# Mutating a nanobody against Sphingobacterium thiamine diphosphokinase

An arginine stands out at this site on Sphingobacterium thiamine diphosphokinase: a positive charge on a largely hydrophobic strand, with acidic loops nearby.

Target sequence: MSSHHIVRENQEPALLIDVLDAIDEESLGQLLEWSPTLISSDASYDVLESLGIKVDILFLHDSVYDIDIQEHTRIFPVEQSYISSALQYLVENGHRAVNVITDHIPFELLLSYADNLDMVIISTTKRTVLVKSPYEKWKSQGEILRVVGSDQIHTSGLTLIGDNRYKTSAEGFFKIEFEEPTYLFIEEER

Starting nanobody (VHH): EVQLVESGGGVVQPGGSLRLSCAASGFTGDTPMSYWYRQAAGIERELIASIMGDDSTYYADSVKGRFTISRDNSENTMYLQMNSLRAEDTGLYYCVKLERKRLGPGSPLYRFHWGQGTLVTVSS

Modelled complex:
Amino acid sequence: MSSHHIVRENQEPALLIDVLDAIDEESLGQLLEWSPTLISSDASYDVLESLGIKVDILFLHDSVYDIDIQEHTRIFPVEQSYISSALQYLVENGHRAVNVITDHIPFELLLSYADNLDMVIISTTKRTVLVKSPYEKWKSQGEILRVVGSDQIHTSGLTLIGDNRYKTSAEGFFKIEFEEPTYLFIEEER
Amino acid sequence: EVQLVESGGGVVQPGGSLRLSCAASGFTGDTPMSYWYRQAAGIERELIASIMGDDSTYYADSVKGRFTISRDNSENTMYLQMNSLRAEDTGLYYCVKLERKRLGPGSPLYRFHWGQGTLVTVSS
Repeated sequence: MSSHHIVRENQEPALLIDVLDAIDEESLGQLLEWSPTLISSDASYDVLESLGIKVDILFLHDSVYDIDIQEHTRIFPVEQSYISSALQYLVENGHRAVNVITDHIPFELLLSYADNLDMVIISTTKRTVLVKSPYEKWKSQGEILRVVGSDQIHTSGLTLIGDNRYKTSAEGFFKIEFEEPTYLFIEEER
Repeated sequence: EVQLVESGGGVVQPGGSLRLSCAASGFTGDTPMSYWYRQAAGIERELIASIMGDDSTYYADSVKGRFTISRDNSENTMYLQMNSLRAEDTGLYYCVKLERKRLGPGSPLYRFHWGQGTLVTVSS
């Protein structure tokens, strides 16, 4: 073995901005500390630019744009939708994880990428995580979560309160187990 | 008028090579980004390679290590060298360029231009 140094590109989760207002500046700043590959569309670019945030990848709708783009930003046309274009870019470029900032979660689209990408979605009031069975997490008593994608799950440490919503029954670990589907989303209140 | 004319497509055996060319003319602004896309029948177009003005490049995983994008500024021509071709590389290959025009001290205008495509068929 002649090399002692292996450099892997795209090891940090990418940051995909759809609805910039869905995240507060402090939380955004924490995500930016790891220098993630940042993806934006023409909808959020001007605000990101005004905040001095470097945009690595910019997806543009339509064929003509009146916009002042940084010299180093890579620019691509939107093909189907912005989010699908961005997710496809991430998979093709060897990314394994993404933080998606949005208030309008396209669950079906995101699930189609579940085998290729670990996903966390950050929304104004929720944090949503793509999970496989089993899913365990420590929480205080009385915390609320919602399961998206199935009502055929087995739980411990959780009490069903209706509409696939659960409340932690005690301080400690809860557990969610399921056979199908392979992946679910778990929404947690913020 | 802007024209992008692809050439170099054809029929080739698996494992073979082709070199595609894209001759550009008629631009009044600069072209900070240039791209190769491909489209197989019944599938959405796929970005496979791009090159920026500083010669930095991008490649899709499906072609990385086999395809090389380059350009010759003196000839206003962009190239795609395709090696180790596979049946799944069959498709219509498009040259795409992003034009930037500065109209004043404010925001420039950006516009994508697409060529007509050149057909690549990889078959035995």

The structures and binding changes described here all come from computational prediction, and none is measured. Numbering is sequential along each chain and follows no antibody scheme.

At the start, the nanobody's CDR3 runs along the target from Val64 to Glu71, while CDR1, CDR2 and part of the framework cover the strand from Arg74 to Pro77. Each mutant is built on and compared with the parent sequence, meaning the best design so far.

## 1. S56D

This CDR2 mutant is predicted to bind better. The binder's Ser56 has no stable partner, whereas Asp56 forms a salt bridge with target Arg74. Giving that arginine a complementary charge probably explains the gain, even though binder Tyr37 loses contact with target Pro77. S56D joins the parent sequence.

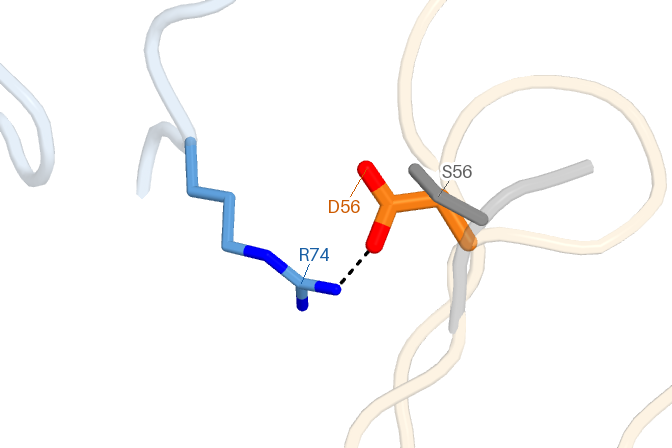
S56D beside target Arg74, with the old side chain in gray, the new one in orange and the target in blue. The close-ups each come from a single predicted structure, whose polar contacts are dashed; the discussion ignores those that don't recur across predictions.

## 2. Y110F

Removing this CDR3 hydroxyl makes predicted binding far worse. The binder's Tyr110 lies against target Ile69 and Ile75, and its backbone hydrogen-bonds to that of Tyr65. Phe110 instead meets Leu60 and Ile69 and pairs with the Val64 backbone. Binder Phe112 also loses its backbone bond to target Ser63, suggesting that a small chemical change shifts how the loop lines up.

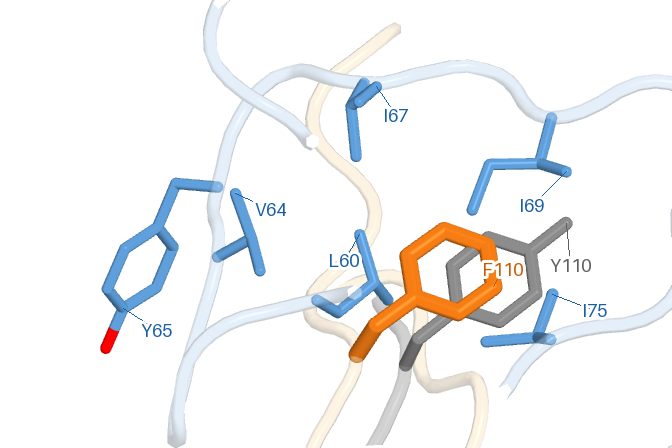
Y110F among target Leu60, Val64, Tyr65, Ile67, Ile69 and Ile75.

## 3. Y110V

With valine at the same position, the nanobody is predicted to bind worse. Val110 finds hydrophobic partners in target Leu60, Ile67 and Ile69 but, like phenylalanine, gives up Ile75 and moves its backbone bond from Tyr65 to Val64. Hydrophobicity alone seems insufficient here. The contacts do not explain why valine costs less than phenylalanine.

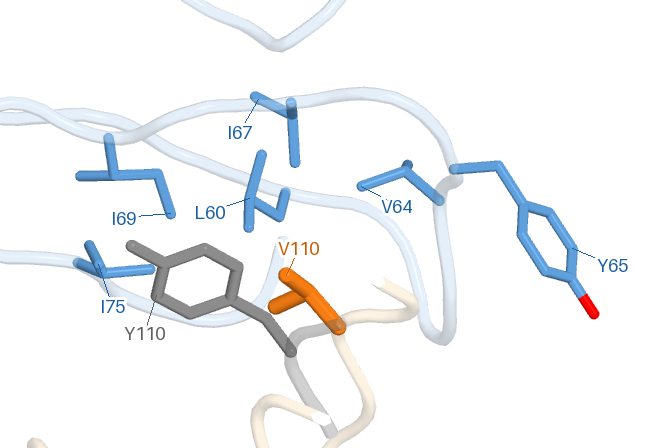
Y110V with target Leu60, Val64, Tyr65, Ile67, Ile69 and Ile75.

## 4. R100H

Predicted binding is about the same after this CDR3 mutation. The binder's Arg100 forms a salt bridge with target Glu71, while His100 has no lasting contact. A new bridge between binder Arg102 and target Asp68 may compensate, or the original may simply contribute little. The parent sequence keeps arginine.

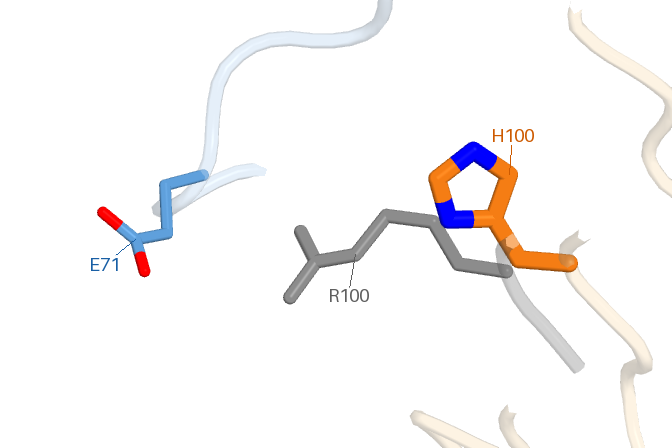
R100H near target Glu71.

## 5. Y59K

This mutant is predicted to bind about as well as the parent sequence and is not carried forward. In CDR2, Tyr59 only grazes target Glu92, and Lys59 settles on no partner. An opposite charge in the neighbourhood does not guarantee a salt bridge.

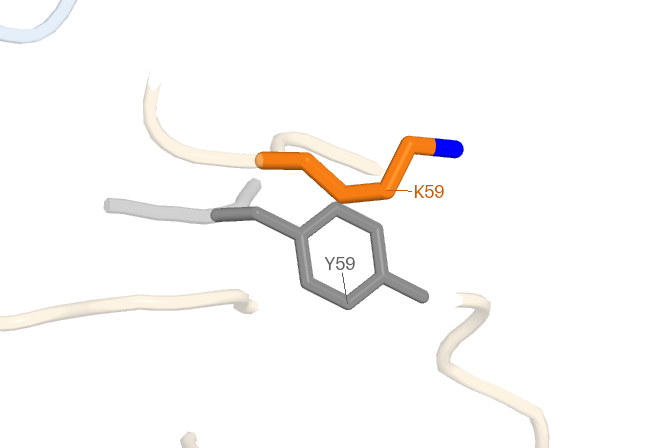
Y59K, with no target residue close enough to draw.

## 6. R100I

The isoleucine mutant is predicted to bind worse. Ile100 loses the salt bridge to target Glu71 and finds no replacement, but histidine loses it too without penalty. The likelier cause lies further along CDR3, where Tyr110 and Phe112 lose their backbone bonds to target Tyr65 and Ser63. A β-branched side chain may favor a different loop shape.

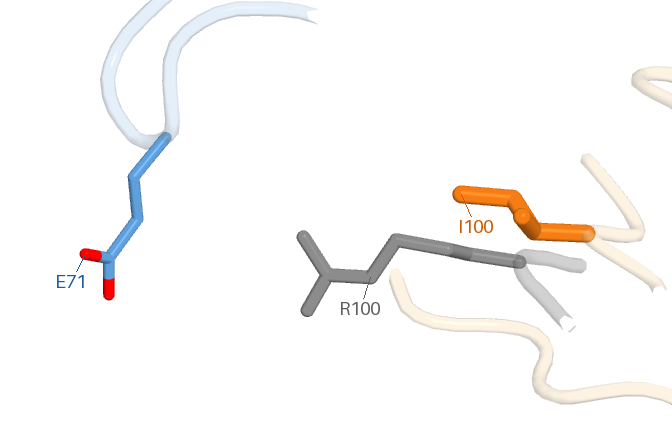
R100I near target Glu71.

## 7. F112T

Predicted binding becomes far worse. The binder's Phe112 rests against target Leu60, Phe76 and Pro77 while pairing with the Ser63 backbone. With threonine, the nanobody cannot be placed reliably, so there are no new contacts to interpret. A small polar side chain presumably cannot cover this hydrophobic patch as the ring does.

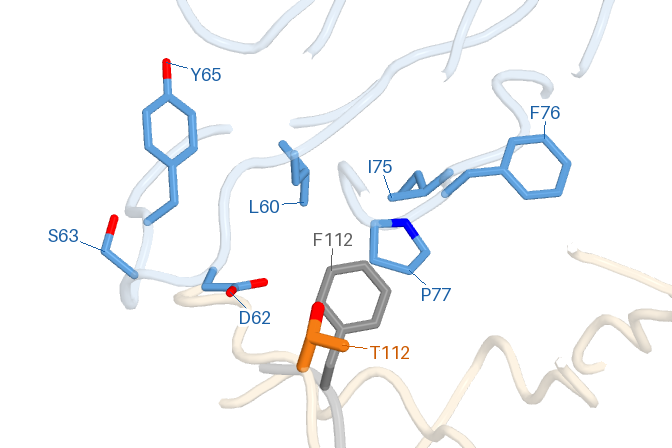
F112T with target residues including Leu60, Ser63, Phe76 and Pro77.

## 8. M52N

This CDR2 mutation yields a nanobody predicted to bind worse. Met52 leans on target His72, whereas the shorter, polar Asn52 holds no contact. The salt bridge from binder Asp56 to target Arg74 also disappears, as does the backbone bond from binder Phe112 to target Ser63. Methionine may therefore help position other parts of the interface.

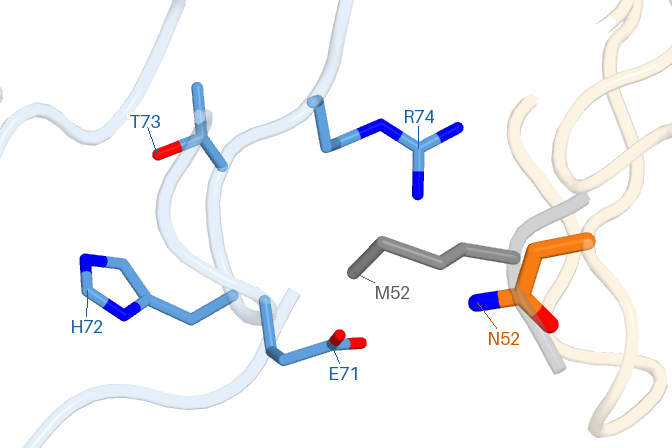
M52N beside target Glu71, His72, Thr73 and Arg74.

## 9. P108Y

With tyrosine at this CDR3 position, the design is predicted to bind better. Pro108 contacts target Asp68. Tyr108 keeps that contact, adds Ile67 and forms a backbone hydrogen bond with Tyr65. Proline has no amide hydrogen to donate, so the freed backbone and the larger side chain could both help.

The pose also adjusts: binder Glu46 and Asp61 now engage target Glu92, while binder Arg100 loses its bridge to Glu71. The parent sequence becomes S56D/P108Y.

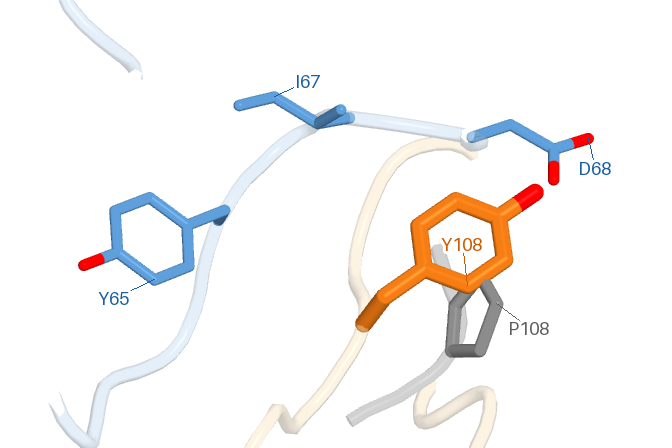
P108Y with target Tyr65, Ile67 and Asp68, the old binder overlaid on the new pose.

## 10. S107K

Lysine here leaves predicted binding essentially unchanged. The binder's Ser107 brushes target Val64 and Tyr65, and Lys107 sits more firmly against Val64. Its charge forms no salt bridge with nearby Asp66, which may be why it adds so little. Serine stays.

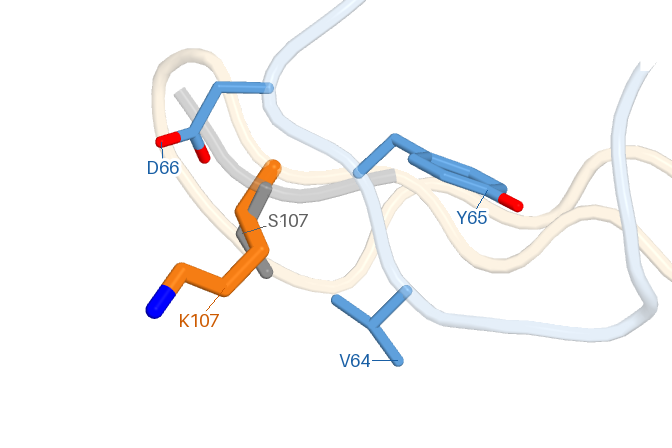
S107K beside target Val64, Tyr65 and Asp66.

## 11. Y110K

This mutant is predicted to bind far worse. In the current parent sequence, Tyr110 nestles among target Leu60, Tyr65, Ile69 and Ile75. Its backbone pairs with Ser63, and its hydroxyl bonds to the Ile67 backbone. The lysine mutant gives no trustworthy complex, plausibly because it removes the ring and brings a charge into hydrophobic surroundings.

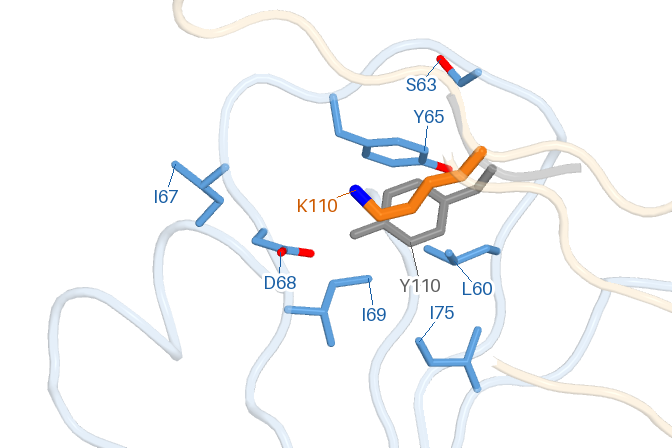
Y110K with target residues including Leu60, Tyr65, Ile67, Ile69 and Ile75.

## 12. G106N

The prediction shows no real change in binding. The binder's Gly106 and its replacement both just skim target Tyr65 and Asp66. This part of CDR3 appears to have room for a side chain without benefiting from asparagine, and glycine is retained.

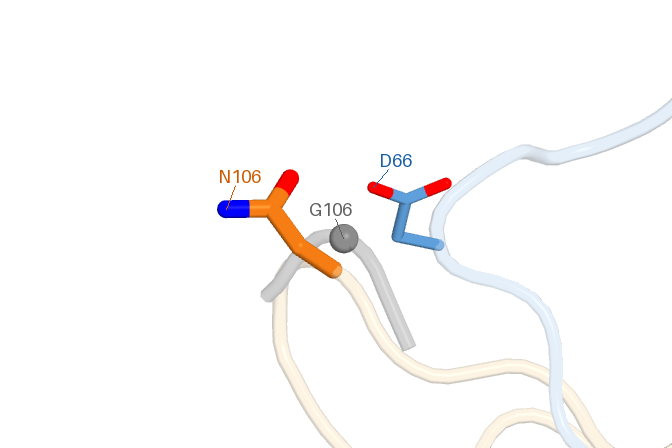
G106N near target Asp66.

## 13. Y58W

A larger ring in CDR2 is predicted to bind about equally well. Tyr58 lies against target Arg74, Tyr89 and Asn93 and hydrogen-bonds to Asn93. Trp58 preserves all this and adds a bond to Tyr89, while the backbone of binder Thr57 bonds to Arg74. The extra hydrogen bonds bring no evident benefit, so the mutation is not kept.

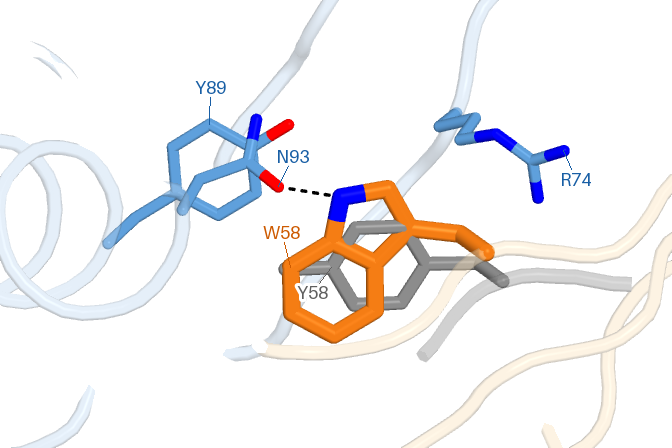
Y58W with target Arg74, Tyr89 and Asn93.

## 14. Y58L

The leucine mutant is predicted to bind better. Leu58 still touches target Arg74 and Tyr89 but drops tyrosine's contact and hydrogen bond with Asn93. The contacts alone do not explain the gain, although a compact aliphatic group may fit more easily than either aromatic ring. The parent sequence becomes S56D/Y58L/P108Y.

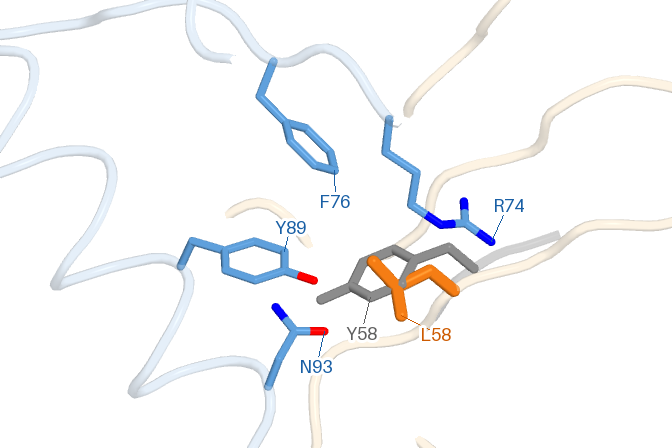
Y58L with target Arg74, Phe76, Tyr89 and Asn93.

## 15. Y110E

Glutamate makes predicted binding far worse. The binder's Glu110 retains the backbone bond to target Ser63 and the contacts with Leu60 and Tyr65. It loses Ile69, Ile75 and the hydrogen bond to the Ile67 backbone. Placing a carboxylate among hydrophobic side chains is probably costly, and new bonds elsewhere to target Arg74 and Gly94 do not make up the loss.

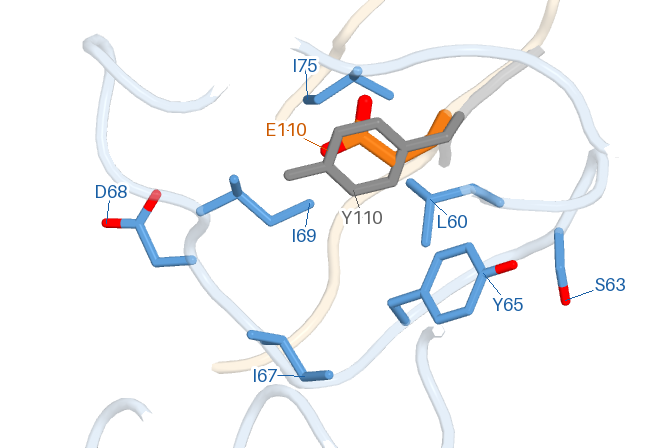
Y110E with target residues including Leu60, Ser63, Tyr65, Ile67, Ile69 and Ile75.

## 16. R111Q

This mutant is predicted to bind much like the parent sequence, which keeps arginine. The binder's Arg111 rests against target Asp62 without forming a salt bridge. Gln111 makes only glancing contact there, while binder Leu109 picks up target Val64. The positive charge seems dispensable.

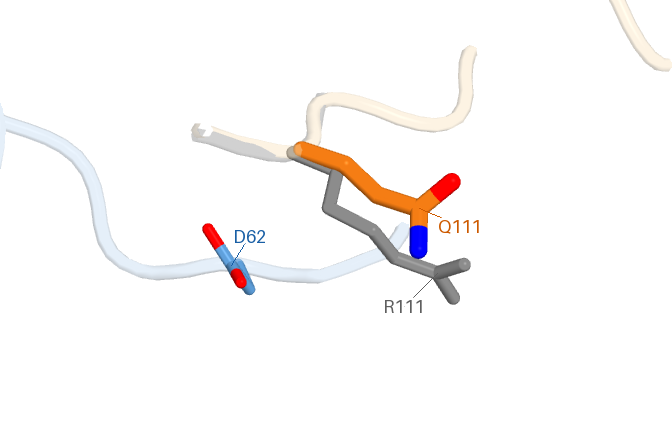
R111Q beside target Asp62.

## What this target wants from a binder

The best design overall is S56D/Y58L/P108Y. It is predicted to bind far better than the start, and its interface is modelled with confidence.

Final sequence: EVQLVESGGGVVQPGGSLRLSCAASGFTGDTPMSYWYRQAAGIERELIASIMGDDDTLYADSVKGRFTISRDNSENTMYLQMNSLRAEDTGLYYCVKLERKRLGPGSYLYRFHWGQGTLVTVSS

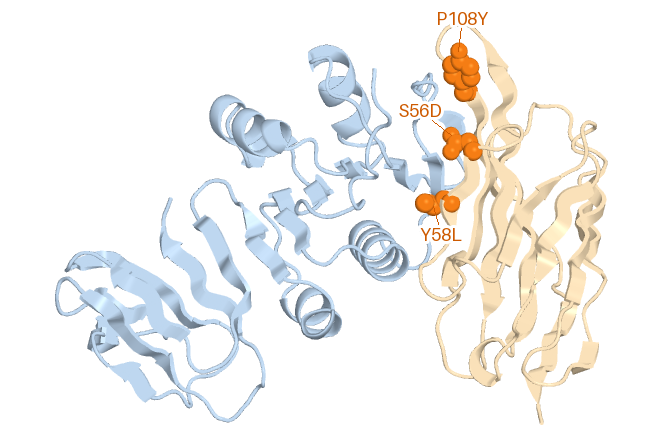
The final complex, with the target in pale blue, the binder in pale orange and the side chains changed by S56D/Y58L/P108Y as orange spheres.

In CDR3, the predictions favor aromatic side chains on the target's hydrophobic surface. Binder position 110 calls for tyrosine, whose ring sits among target Leu60, Tyr65, Ile69 and Ile75 while its hydroxyl reaches the Ile67 backbone. Binder Phe112 covers the adjoining patch around Phe76 and Pro77. Tyrosine at 108 adds side-chain contact and backbone pairing with target Tyr65.

In CDR2, they favor aspartate at 56 to pair with target Arg74, leucine at 58 against Arg74 and Tyr89, and methionine at 52 beside His72. The mutations tried at binder positions 59, 106, 107 and 111 make little difference.

The predictions argue against replacing binder Tyr110, even with phenylalanine, and against small polar residues at 52 or 112. They tolerate histidine at 100 but penalize isoleucine, which disturbs the backbone pairing between CDR3 and the target.